Q: The target is the bleomycin resistance protein from Alphaproteobacteria, and the binder is a 69-residue minibinder.

Target sequence: MLNSVCPILPSRDFDATSAFYDLLSFREVARFDAEGYLILVRDNVEIHFFNHPQHDSEASEHGAFVRVEDAMDLSESFGPLNLRTEGIPRFAKAENKPWGVCELEIVDPDGNLLRMGHIVDEE

Starting design: SNKKKLKLTITLTDAAGEEHIYEAEIPEDENVSLKIAESVAYEAYRKKIGYDDSPDNEIVKLSHTVEEL

In silico complex, binder last:
């Protein structure tokens, strides 16, 4: 039985990463400055970061799919934050996708793509 | 408010008897999984030694301390 996975993503600047995810209600729970490792948590979701100062945020293909209970509610909760809707970082509101997933998109300061979604049940 | 930070020190002792120290800052009011933090330290150790599986590099002891910063 597998239970969960914690993404391990690049960050050029842990202060910038921690501040961005704090807007999304993540909190920093550990930082290893010498080893270049950062751990952020929200609810039951744990994301790790490795320090990579040379990371090219515009060419990044890193990311994760985060299963959420209700992507529409989560998307609405981000609305008041006035996040950018283009460029890096950015936020795209939740949409019902043709493949049966309701998902929103977050691109963090390092170009990591977080798709946060739930499967839309069919009757 | 500024939350007080704690220093978590993880010590890995290899089969040659050498100690390898890894330090993290953790929030005072956060419940960090010690086992996950030890796993981070262990992977950092493995990276430091270039993933060399020589018997002298085997970790035979893990310990930790927590103190105020």
């Amino acid at each position: 039985m597998l239970n969960s996975v914690c993404p391990i993503l690049p960050s050029r600047d842990f202060d910038a990463t921690s501040a961005f995810y704090d807007l999304l209600s993540f909190r920093e729970v550990a930082r290893f400055d010498a080893e270049g490792y950062l751990i952020l948590v929200r609810d039951n979701v744990e994301i790790h970061f490795f320090n990579h100062p040379q990371h090219d945020s515009e060419a990044s293909e890193h990311g994760a799919f985060v299963r959420v209970e209700d992507a529409m509610d989560l998307s609405e909760s981000f609305g008041p934050l006035n996040l950018r809707t283009e460029g890096i970082p950015r936020f795209a509101k939740a949409e019902n996708k043709p493949w049966g997933v309701c998902e929103l998109e977050i691109v963090d300061p390092d170009g990591n793509l977080l798709r946060m979604g739930h499967i839309v049940d069919e009757e | 408010s500024n939350k007080k930070k704690l220093k978590l020190t993880i010590t890995l002792t290899d089969a040659a008897g050498e100690e390898h120290i890894y330090e993290a800052e953790i929030p005072e009011d956060e419940n960090v999984s010690l086992k996950i933090a030890e796993s981070v330290a262990y992977e950092a150790y493995r990276k430091k030694i270039g993933y060399d599986d020589s018997p002298d590099n085997e970790i035979v002891k893990l310990s930790h301390t927590v103190e105020e910063l």

How does the starting design sit on the target?

A: Its second strand runs alongside a target strand, with a backbone hydrogen bond between binder E25 and target R31. Binder Y22, A24, I26 and P27 rest against target E35, F32, A30 and V29, respectively. In the following loop, E30 and V32 meet target V29, and E30 forms a salt bridge with target R27. From the binder's first helix, V40 contacts target F32 and Y37, and A44 contacts target E35. All structures and outcomes here are computed from models of the complex, not measured.

Q: What does the replacement P27V do in the binder's second strand?

A: Predicted affinity is essentially unchanged. Valine keeps proline's contact with target V29 and adds a backbone hydrogen bond to it, plausibly through the amide hydrogen that proline lacks. The bond brings no clear benefit, so the starting design remains the parent, the best design so far on which the next is built.

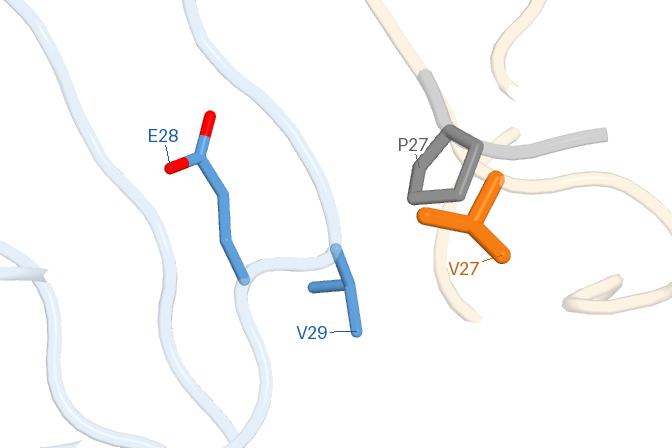
P27V beside target E28 and V29, with the old side chain in gray, the new one in orange and target residues in blue. Dashes in these pictures mark polar contacts in a single prediction; the description keeps to bonds found in a majority of the models.

Q: And P27M at the same position?

A: This too is computed to be neutral. Methionine makes the backbone hydrogen bond with target V29 but gives up proline's packing against it. The parent stays as it is.

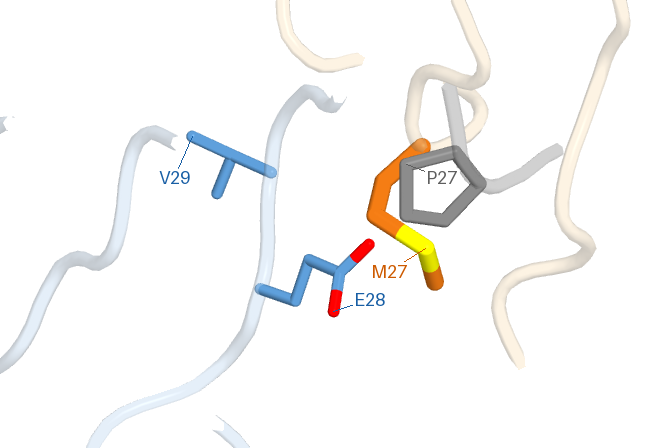
P27M beside target E28 and V29.

Q: What about A37L, in the first helix?

A: The modelled interface improves. Alanine only grazes target F32, whereas leucine is long enough to settle against the ring, probably burying more of its hydrophobic surface. This design becomes the parent.

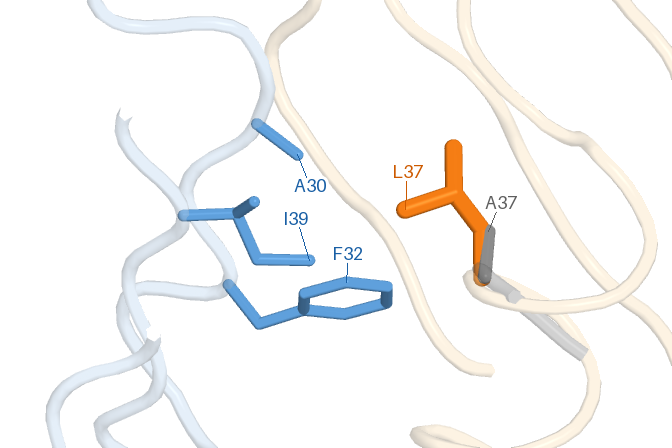
A37L with target A30, F32 and I39.

Q: How does I26F/V40F fare, changing strand and helix together?

A: Predicted affinity falls sharply. In the parent, I26 lies against target A30 and V40 against target F32 and Y37, but this design has no reliable placement on the target. The rings may be too bulky for those spaces, though their effects cannot be separated. Neither is kept.

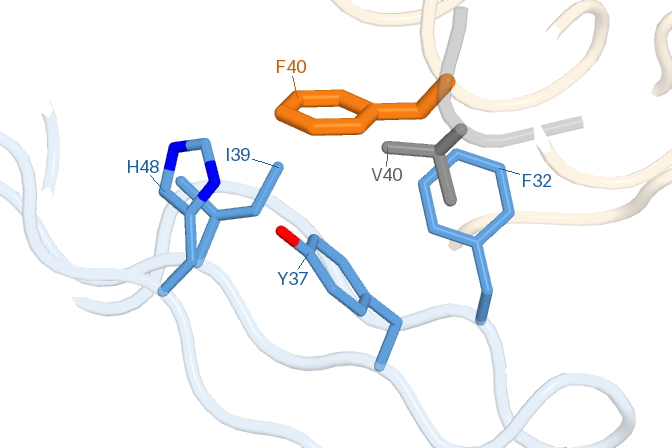
V40F, one of the two replacements, with target F32, Y37, I39 and H48.

Q: What happens with V40M alone?

A: It is computed to be strongly unfavorable, and valine stays. The complex is too uncertain to show what methionine touches. A reasonable inference is that the space beside target F32 and Y37 suits compact valine better than a longer side chain, even a hydrophobic one.

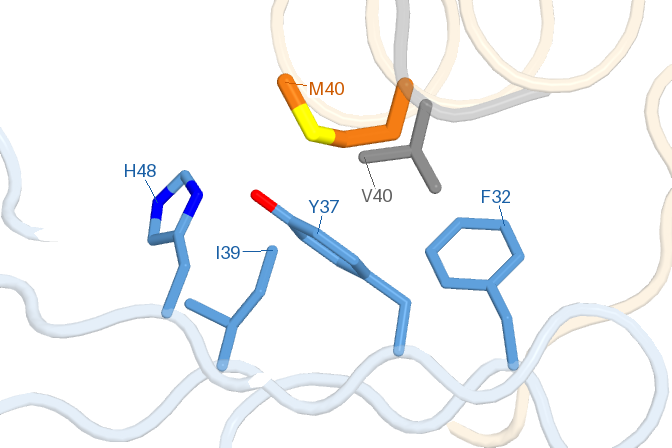
V40M with target F32, Y37, I39 and H48.

Q: What comes of E25T/P27V in the second strand?

A: Predicted affinity rises, and both replacements enter the parent. Threonine preserves the backbone hydrogen bond with target R31 while removing a negative charge near target D33. Valine here only brushes target E28 and V29, where proline rested on V29. Since P27V was neutral in the starting design, relief of charge repulsion is a plausible explanation, but E25T is not examined alone. Both new residues also branch at the beta carbon, which generally suits strands.

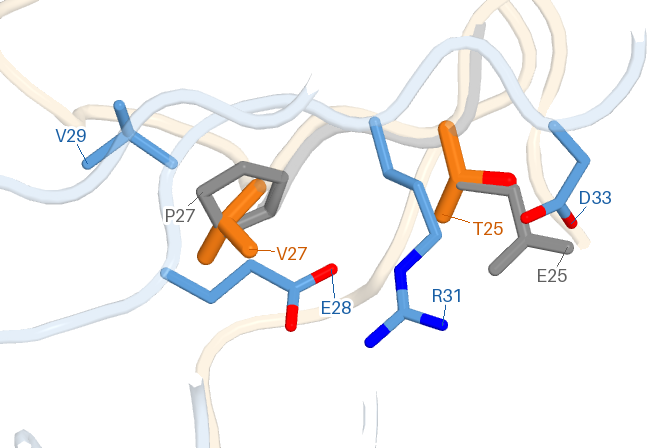
E25T/P27V with target E28, V29, R31 and D33.

Q: And Y22N/I26P, along that same strand?

A: The modelled interface deteriorates severely, so the pair is dropped. The parent's Y22 and I26 contact target E35 and A30, while the new design finds no dependable binding position. Proline may distort the pairing strand, and asparagine offers much less surface than tyrosine. Either or both could be responsible.

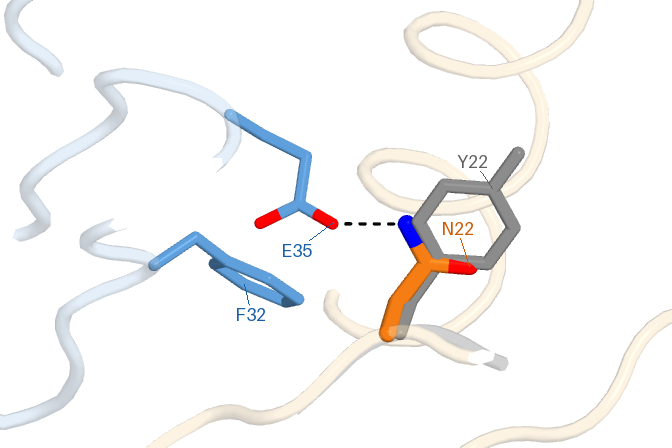
Y22N, one of the two replacements, with target F32 and E35.

Q: What does I36T do in the first helix?

A: This design is expected to be a stronger binder and becomes the parent. Isoleucine and threonine both make only glancing contact with target I39, E46 and H48, so the contacts do not explain the gain. A small polar side chain may simply be more comfortable near glutamate and histidine.

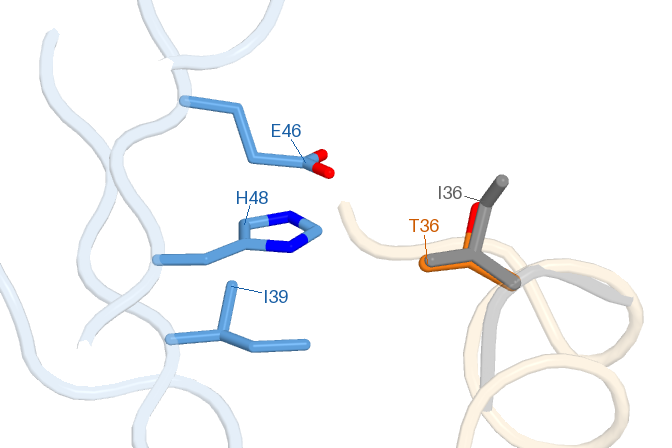
I36T with target I39, E46 and H48.

Q: How about E30G, in the loop between strand and helix?

A: The replacement is computed to be favorable and is carried forward. Glycine gives up the packing and salt bridge with target R27 and hardly reaches target V29. However, neighboring binder N31 now rests on target V41 and hydrogen bonds to the backbone of target D43. Glycine's flexibility may let the loop settle in a way that outweighs the lost salt bridge.

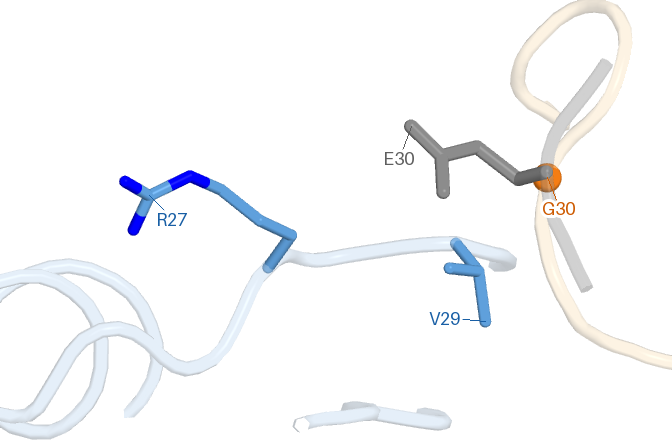
E30G with target R27 and V29.

Q: What is the effect of A24I in the second strand?

A: Predicted affinity falls. Isoleucine retains alanine's contact with target F32 and also reaches target A30, so the contact pattern alone does not account for the decline. The added bulk may crowd the closely paired strands. Alanine stays.

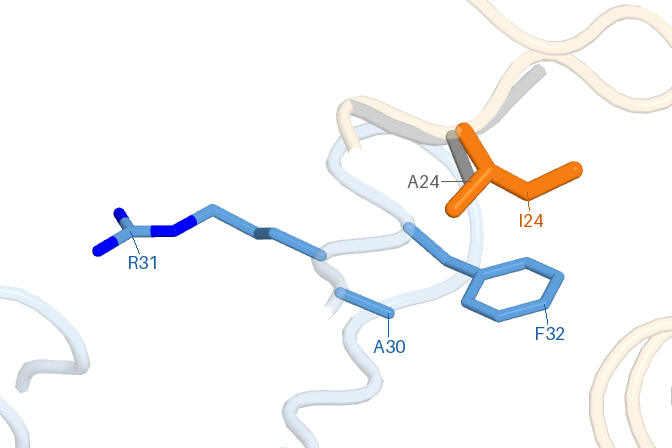
A24I with target A30, R31 and F32.

Q: And L37F in the helix?

A: The design is expected to be a weaker binder, so leucine is retained. Phenylalanine touches target A30 and I39 as well as F32, but the binder's loop contacts shift: N31 loses target V41, and V32 trades target I39 for E46. The ring seems to win its contacts at the loop's expense.

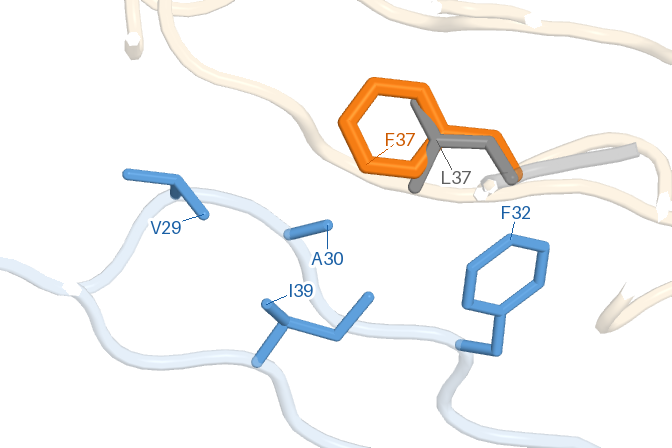
L37F with target V29, A30, F32 and I39.

Q: What does V27P/A44S do, in strand and helix?

A: The modelled interface deteriorates, and the parent stands. In this parent, V27 has a backbone hydrogen bond with target V29, and proline offers only packing in its place. Serine contacts target E35 as alanine does, while binder N31 loses its bond to target D43. The lost bonds or serine's polarity could matter, but neither replacement can be singled out, particularly as proline and valine were equivalent in the starting design.

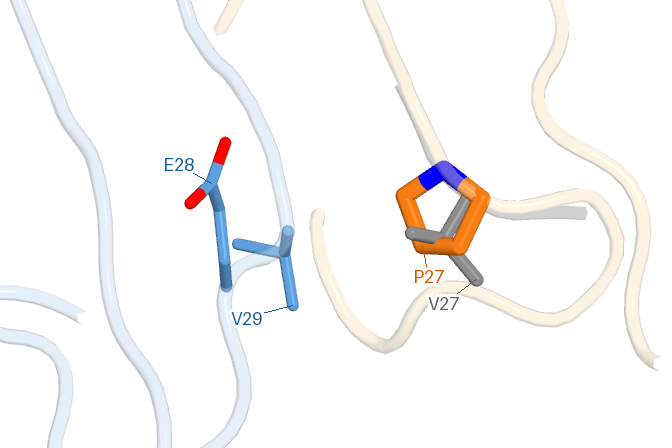
V27P, one of the two replacements, with target E28 and V29.

Q: How does V27F compare?

A: Predicted affinity holds about level, and valine stays. Phenylalanine lies against target E28 and V29, while the backbone bond to target V29 disappears, as does binder N31's bond to target D43. The new packing may offset those losses at what appears to be a tolerant strand position.

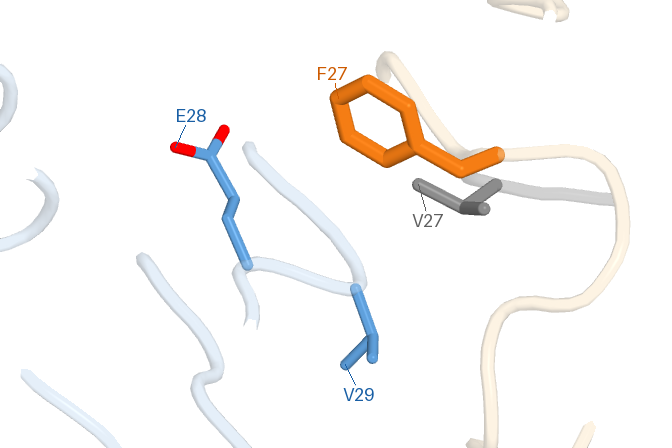
V27F with target E28 and V29.

Q: What about N31L/V40I, in loop and helix?

A: The pair is computed to be unfavorable and is not kept. Leucine meets target V29, abandoning asparagine's contacts with target V41 and D43. Isoleucine adds target I39 to valine's F32 and Y37, while binder V32 loses I39. Target R27 also gains a salt bridge with binder D29 but comes near the like charge of binder K3. The cost could lie in the rearranged loop, the extra bulk at position 40, or both.

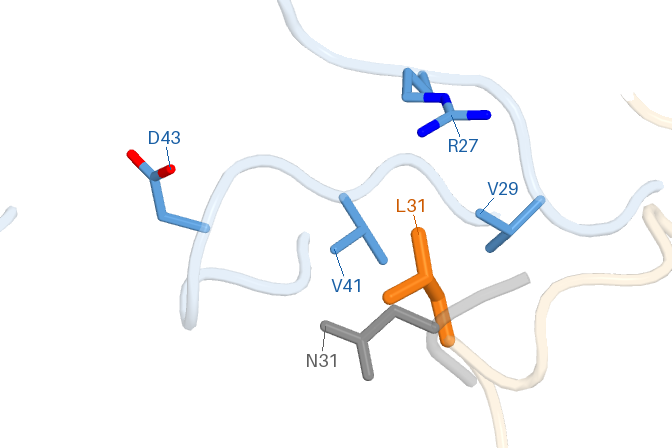
N31L, one of the two replacements, with target R27, V29, V41 and D43.

Q: What happens with L37W in the helix?

A: Predicted affinity falls steeply, and leucine remains. Tryptophan contacts target A30 instead of F32. Binder N31 loses both target V41 and D43, and binder V32 loses target I39. Together with the alanine and phenylalanine designs, this suggests a size optimum: enough to reach F32 without displacing the loop.

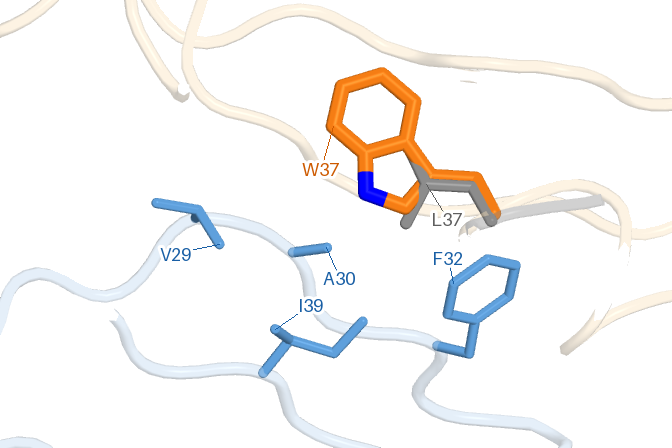
L37W with target V29, A30, F32 and I39.

Q: And P55E, in a later loop?

A: The modelled interface is much the same. Neither proline nor glutamate makes consistent contact with the target there, which fits the lack of effect. The parent is unchanged.

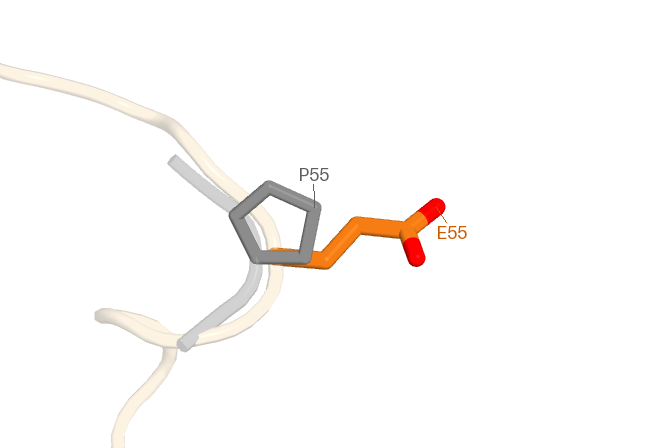
P55E, with no target residue near enough to be drawn.

Q: What does I26W do in the second strand?

A: A weaker binder is expected, so isoleucine stays. It sits against target A30, whereas tryptophan merely skims target V29 and A30. Binder L37 picks up contact with A30, but binder N31 loses its bond to target D43. The large ring probably cannot fit where isoleucine does.

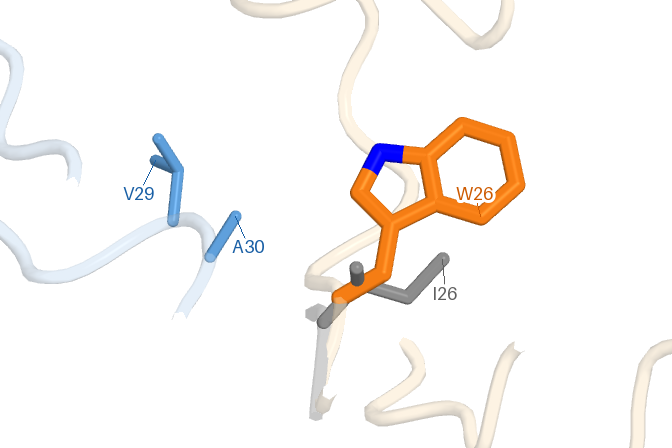
I26W with target V29 and A30.

Q: Which design comes out best overall?

A: The one carrying E25T/P27V/E30G/I36T/A37L. Its predicted affinity is far above that of the starting design, and its interface is modelled with confidence.

Its sequence is: SNKKKLKLTITLTDAAGEEHIYEATIVEDGNVSLKTLESVAYEAYRKKIGYDDSPDNEIVKLSHTVEEL

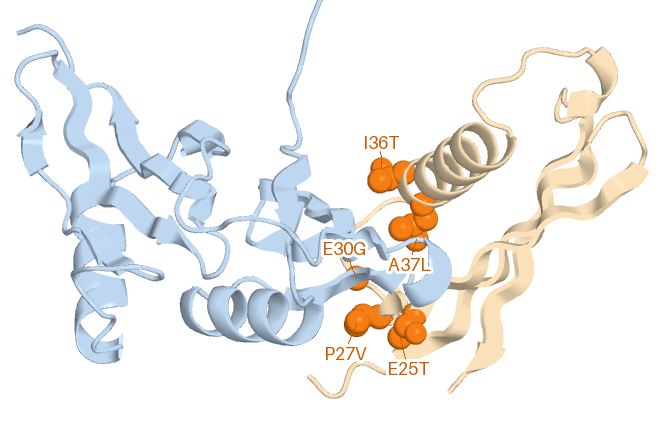
The whole final complex, with the target in pale blue, the binder in pale orange and the side chains that differ from the start as orange spheres.

Q: What does this target want from a binder?

A: The predictions favor a strand that pairs through its backbone with target V29 and R31, beside closely fitted hydrophobic side chains. Target F32 is central, covered by small A24, medium-sized L37 and compact V40 from the binder, with V40 also meeting target Y37. Binder I26 covers target A30, and binder Y22 and A44 meet target E35. The favored design has uncharged threonine at position 25, near target D33, and small, polar threonine at 36, while position 27 accepts varied side chains. In the loop, the predictions favor glycine at 30, with N31 reaching target V41 and D43 and V32 lying against target V29 and I39.

They argue against aromatic rings at binder positions 26 and 37, larger side chains at 24 and 40, and, less certainly, proline at 26 or a negative charge near target D33. Touching more target residues does not by itself raise predicted affinity: a side chain appears to help when it fits without disturbing its neighbors.